Redesigning a minibinder for a MarR family regulator

We start with a minibinder of 67 residues, folded into four helices and set against a MarR family regulator from Chromatiaceae, possibly just one domain of it. Every structure and binding effect here comes from computation, not measurement.

The target sequence: MKAIIEIAHAGRVFDAALADLAAGGNADYVLSFESAHTLFSDITPVRLDLLNALARLGPCRVEALAQAIRRSESSVQSDSRRLVELGLIERGDDGRLQVPFETLEIHMTLASAA

The starting binder: MLEGFSEEERELLLRIMMRIRKEHVREFIERLRRSGDPEFQKIADLLEEYIDQWDDFKVILRRLRRQ

Modelled complex:
Amino acid sequence: MKAIIEIAHAGRVFDAALADLAAGGNADYVLSFESAHTLFSDITPVRLDLLNALARLGPCRVEALAQAIRRSESSVQSDSRRLVELGLIERGDDGRLQVPFETLEIHMTLASAA
Amino acid sequence: MLEGFSEEERELLLRIMMRIRKEHVREFIERLRRSGDPEFQKIADLLEEYIDQWDDFKVILRRLRRQ
Repeated sequence: MKAIIEIAHAGRVFDAALADLAAGGNADYVLSFESAHTLFSDITPVRLDLLNALARLGPCRVEALAQAIRRSESSVQSDSRRLVELGLIERGDDGRLQVPFETLEIHMTLASAA
Repeated sequence: MLEGFSEEERELLLRIMMRIRKEHVREFIERLRRSGDPEFQKIADLLEEYIDQWDDFKVILRRLRRQ
């Protein structure tokens, strides 16, 4: 399963969502941001490194993740919480974090004349 | 509640909620209602019900999908 992060204006995102509803959709998950500013404010390099480390380690708790990547527990908790809110990682009932995707792609459609 | 939704409906809702950031949900709801499609009207009602719990609702939907 793949996650796609994209930069797209709201109208295009709405059209894509309506198309998925009409057609029944596919298995890929898309997380859309309205600008590069909003994207990289949430999807920082540090958070991407955390995501990849978690994917390599497999399901684990914040404490173990923080130890493995040599970061403070408080900073890892903060980044993990945001990644959970975005849907890029999952937290199980036992508190273990995991990555539900095998691949993450970042897509940007450059502006064009209408 | 979510008891009346099929697994397919929950999956579609999750995809919509990942695509559309909370700041744009009301605009999307308005667009769904303007379509005139009865099925889209039901989705609009559901999204409006959960708009204040948008990020938490994604977590809940993912858990229900695994059941």

The binder's first helix lies along the target from Ala16 to Val30. The following loop and the middle helices cover a hydrophobic patch formed by the target's Phe14, Ala17, Leu18 and Leu21. The fourth helix points basic side chains toward the target's Glu90 and its neighbours. This design is our first reference, and a variant replaces the reference only if it is predicted to bind better.

Glu27Ala in the binder is expected to leave affinity intact. On the second helix, alanine rests against the target's Phe14 as glutamate does, so the long acidic side chain seems dispensable. We keep the reference.

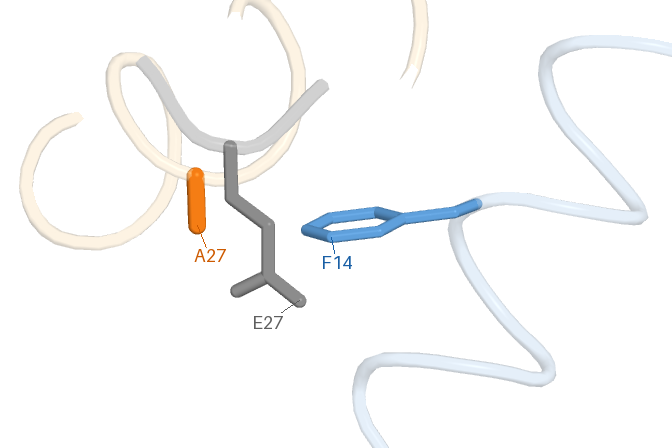
Glu27Ala beside target Phe14, with the old side chain gray, the new one orange and target residues blue. In every panel, a dashed line is a polar contact in that particular model; the text counts only contacts that most of the models share.

With Glu11Lys and Met18Thr in place, the modelled binder plausibly binds worse. In the reference, Glu11 hydrogen bonds to the target's Tyr29, and Met18 lies against that ring and Gly87. The variant cannot be placed reliably, and we cannot tell which first-helix change is responsible.

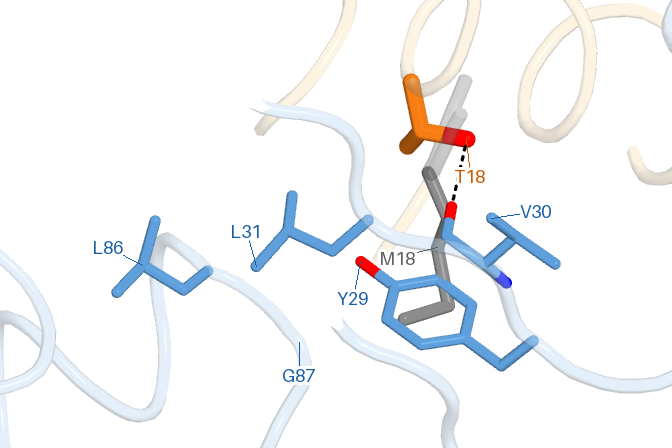
Met18Thr with target Tyr29, Val30, Leu31, Leu86 and Gly87.

Modelling Phe28Leu with Leu32Tyr suggests poorer binding. Both original side chains reach from the second helix to the target's Leu18, and Phe28 also covers its Phe14 and Ala17. No dependable arrangement emerges, but shrinking one side chain while enlarging its neighbour may spoil the hydrophobic fit.

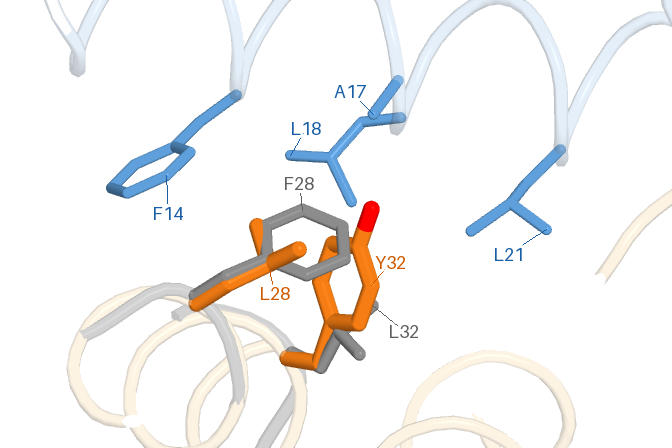
Phe28Leu and Leu32Tyr laid onto the reference pose, with target Phe14, Ala17, Leu18 and Leu21.

The binder with Arg15Met and Arg19Phe is predicted to underperform the reference. Arg15 hydrogen bonds to the backbone of the target's Asn26, and Arg19 forms a salt bridge with its Asp20. The variant's position is uncertain, but neither hydrophobic replacement could supply those polar interactions.

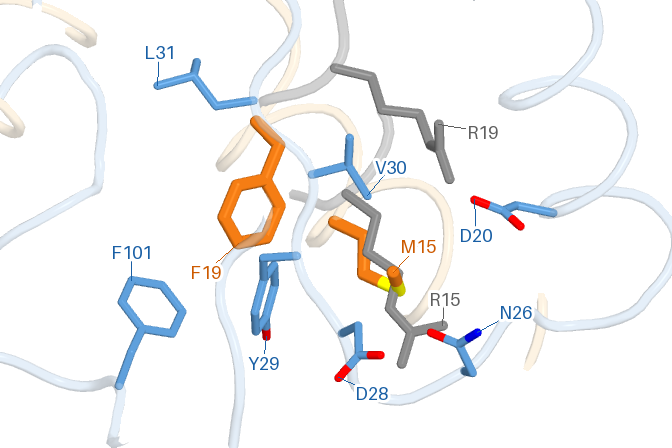
Arg15Met and Arg19Phe laid onto the reference pose, near target Asp20, Asn26, Tyr29 and Val30.

With Phe40Val and Arg66Glu, computed binding is about unchanged. Phe40, on the third helix, touches the target's Leu18 and Leu21, while Arg66, on the fourth, pairs with its Glu90. Neither replacement holds a lasting contact. The binder shifts, however, and new hydrogen bonds to the target's backbone at Gly24 and Val30 may compensate. Neither change is kept.

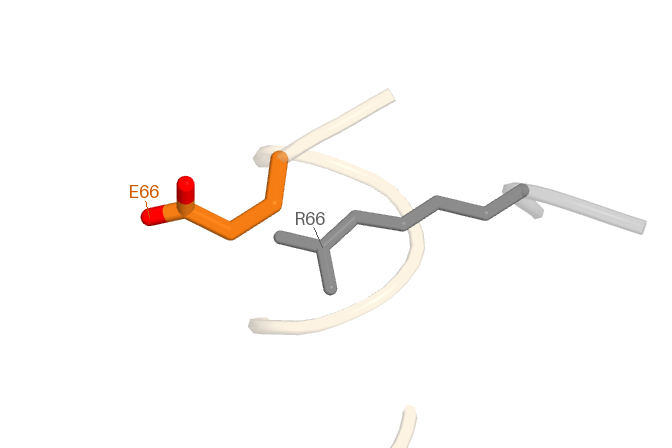
Arg66Glu, with the old binder laid onto the new pose and no target residue close enough to draw.

Arg62Asn is expected to preserve affinity. Asparagine still touches the target's Glu90, but gives up the salt bridge there and a hydrogen bond to the backbone of Gly87. The binder's Arg65 settles against the target's Tyr29 and Pro100, perhaps offsetting the loss. Arg62 stays.

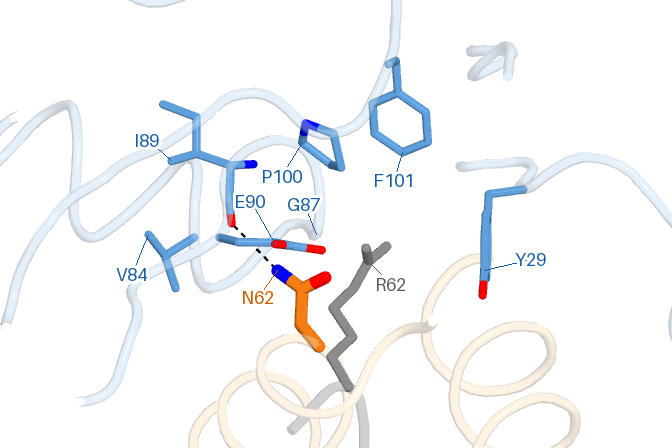
Arg62Asn near target Tyr29, Gly87, Glu90 and Pro100.

With Ile20Ser in place, the binder is predicted to bind worse. This loop isoleucine nestles against the target's Val13 and Phe14. Small, polar serine probably cannot cover that greasy surface, though we have no trustworthy structure to confirm it.

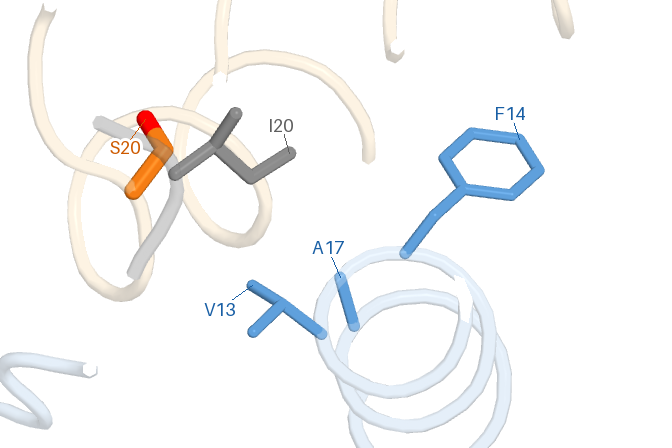
Ile20Ser with target Val13, Phe14 and Ala17.

Modelling Leu32Arg suggests weaker binding. Leucine meets the target's Leu18, and the arginine variant has no clear placement. A charge is probably unwelcome on this hydrophobic patch.

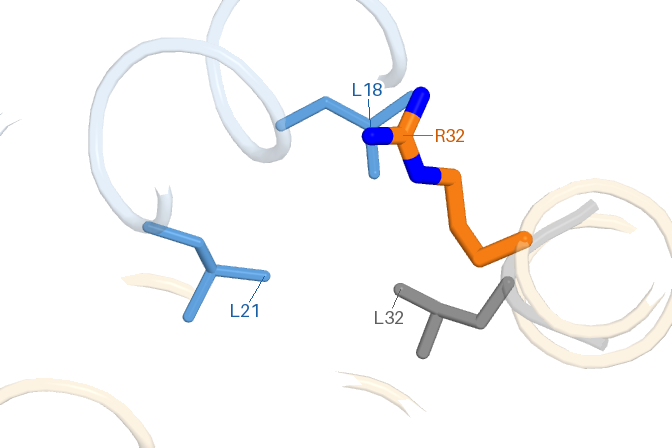
Leu32Arg laid onto the reference pose, with target Leu18 and Leu21.

The binder with Arg31Tyr is predicted to outbind the reference. On the second helix, arginine touches the target's Phe14 and Leu18 and forms a salt bridge with Asp15. Tyrosine keeps the Phe14 contact and hydrogen bonds to Asp15, so a ring with a polar tip may suit this edge of the patch. The binder also shifts: its Arg15 gains contacts with the target's Leu21 and Gly24, while its Glu11 and Leu14 let go of Tyr29. This variant becomes the reference.

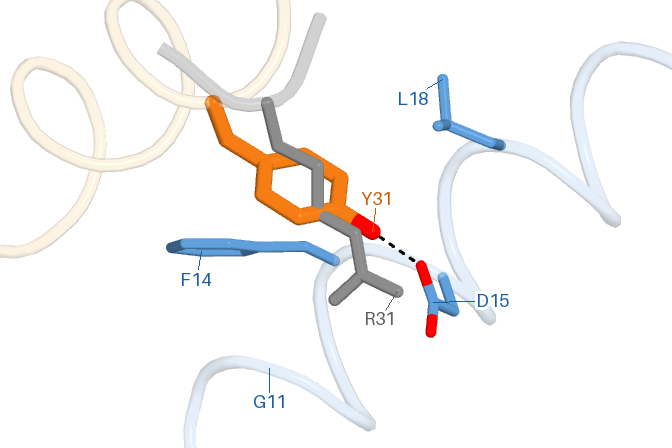
Arg31Tyr with target Gly11, Phe14, Asp15 and Leu18.

With Phe40His, computed binding improves. Both rings lie against the target's Leu18, so the contacts do not explain the gain. We carry His40 forward.

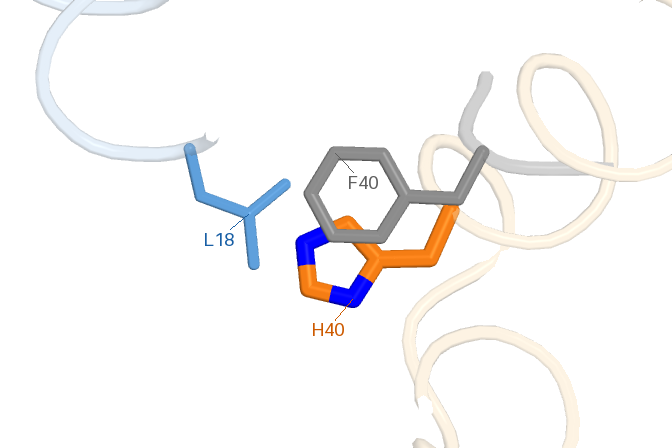
Phe40His beside target Leu18.

Lys58Arg is expected to leave affinity much as it is. On the fourth helix, lysine only grazes the target's Tyr29. Arginine also brushes Val84, Glu85 and Gly87 but takes no firm hold, and the reference stands.

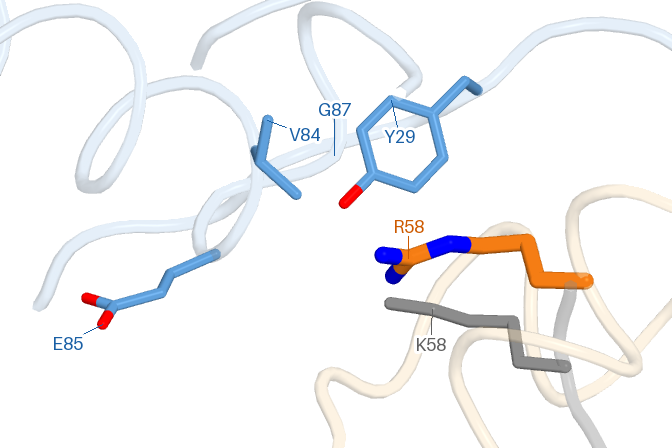
Lys58Arg with target Tyr29, Val84, Glu85 and Gly87.

With Arg15Pro and Lys58Arg together, the modelled binder plausibly binds better. Proline keeps contact with the target's Leu21 and Gly25 and trades Gly24 for Asp20. Arg58 now hydrogen bonds to the target's backbone at Val84, as the binder's Arg65 does at Asn26 and Ala27. Since Lys58Arg alone makes little difference, the gain seems to need proline, whose compact ring may let the binder seat differently. Both changes enter the reference.

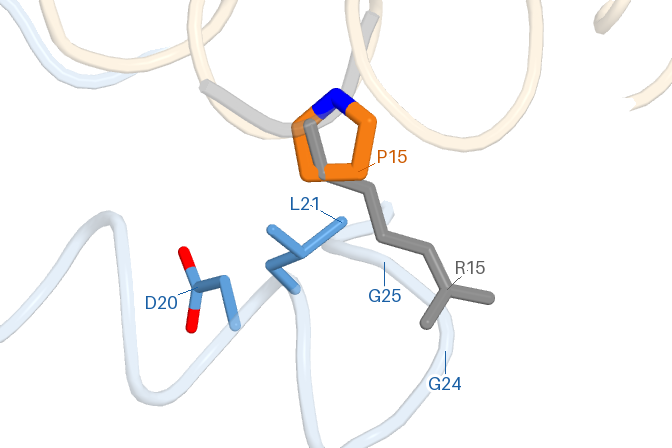
Arg15Pro with target Asp20, Leu21, Gly24 and Gly25.

Modelling Met18Arg suggests poorer binding. Methionine lies across the target's Asp28 and Tyr29. Arginine keeps the backbone hydrogen bond with Val30 but turns toward Asn26 and Ala27, bonding to the Asn26 backbone while the binder's Arg65 loses its own bond there. The variant seems to sacrifice packing merely to exchange hydrogen bond donors, and Met18 stays.

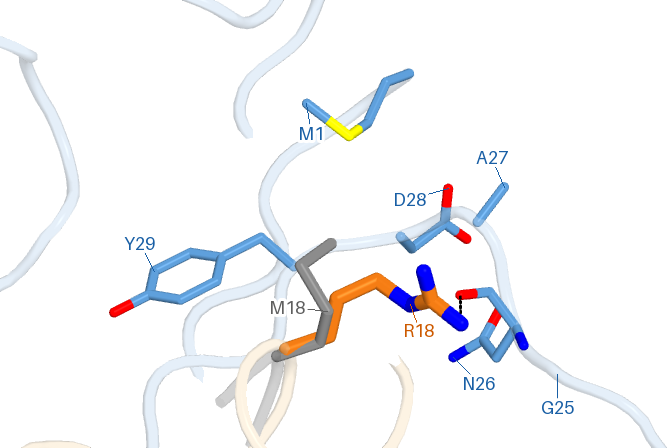
Met18Arg with target Met1 and Gly25 through Tyr29.

The binder with Leu12Ile and Glu27Asp is predicted to bind more tightly than the reference. Residue 12 still touches the target's Leu21, and residue 27 its Phe14, so the contacts offer no clear reason. We keep both changes.

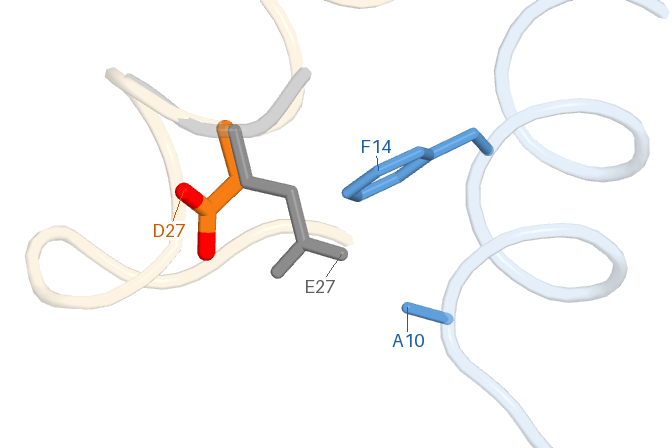
Glu27Asp with target Ala10 and Phe14.

With Met18Arg and Arg62Met, computed binding suffers badly. Arg18 again leaves the target's Tyr29. Met62 touches the target's Gly87 and Glu90 but cannot reproduce arginine's hydrogen bond and salt bridge to them, and it too loses Tyr29. These losses may compound, although asparagine's tolerance at position 62 in the starting design warns against calling that arginine essential. Neither change is kept.

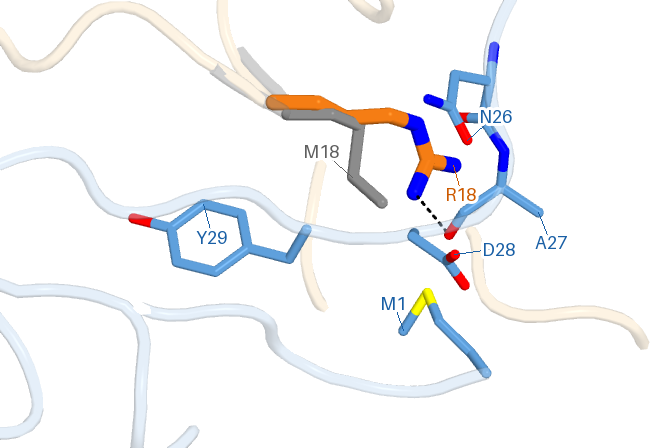
Met18Arg with target Met1 and Asn26 through Tyr29.

Asp27Glu is expected to leave affinity intact. Either acid rests on the target's Phe14, and the reference keeps aspartate. This reversal suggests that the earlier paired gain comes mainly from Leu12Ile.

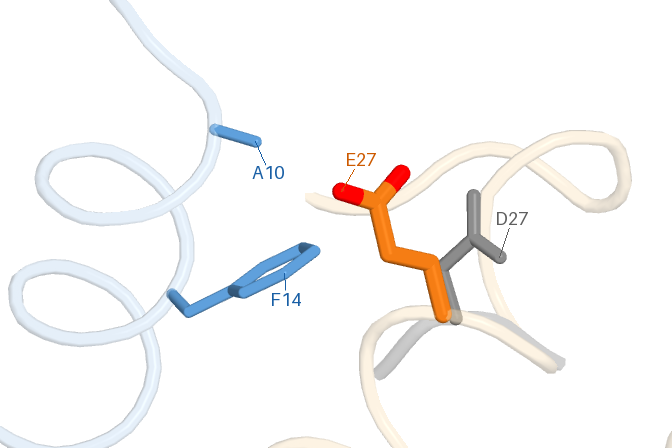
Asp27Glu with target Ala10 and Phe14.

With Asp27Glu and Val59Thr in place, the binder is predicted to bind better. Residue 27 stays on the target's Phe14, and residue 59 on its Glu90. Because Asp27Glu alone is neutral, threonine is the likely cause. Its hydroxyl may suit an acidic neighbour better than valine's methyl does, though no new hydrogen bond appears. Both changes are kept.

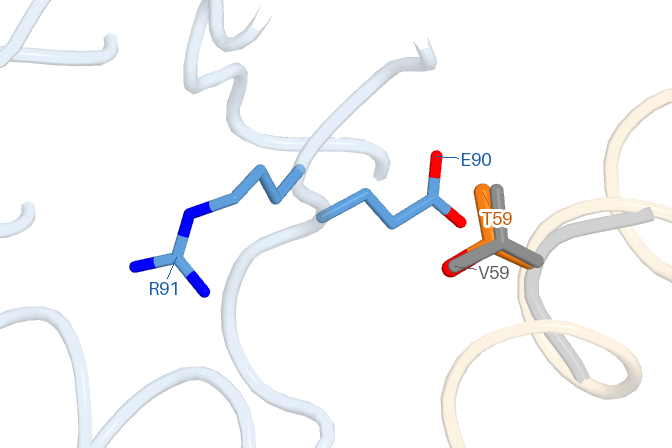
Val59Thr with target Glu90 and Arg91.

That variant is the best overall, with a confidently modelled interface and far better predicted binding than the start. It carries Leu12Ile, Arg15Pro, Arg31Tyr, Phe40His, Lys58Arg and Val59Thr.

The final binder: MLEGFSEEEREILLPIMMRIRKEHVREFIEYLRRSGDPEHQKIADLLEEYIDQWDDFRTILRRLRRQ

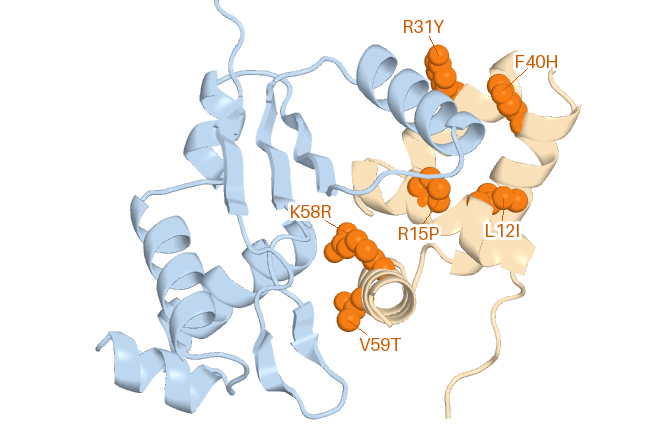
The whole final complex, target pale blue and binder pale orange, with side chains that differ from the start as orange spheres.

So what does this target want? Over its Phe14, Ala17 and Leu18, the predictions favor hydrophobic cover from the binder's Ile20, Phe28 and Leu32, bordered by His40 and by Tyr31, which reaches the target's Asp15. On the first helix they favor Ile12 and compact Pro15 against the target's Leu21, Met18 against its Tyr29, and Arg19 paired with its Asp20. On the fourth, they favor threonine at 59 among arginines that engage the target's backbone and Glu90. Binder position 27 is forgiving, accepting alanine or either acid.

The predictions argue against serine at binder position 20 and arginine at 18 or 32, each a polar group in place of hydrophobic packing. Less certainly, since the evidence comes from paired changes, they also discourage shrinking Phe28 or putting hydrophobic side chains in place of Arg19 and Arg62.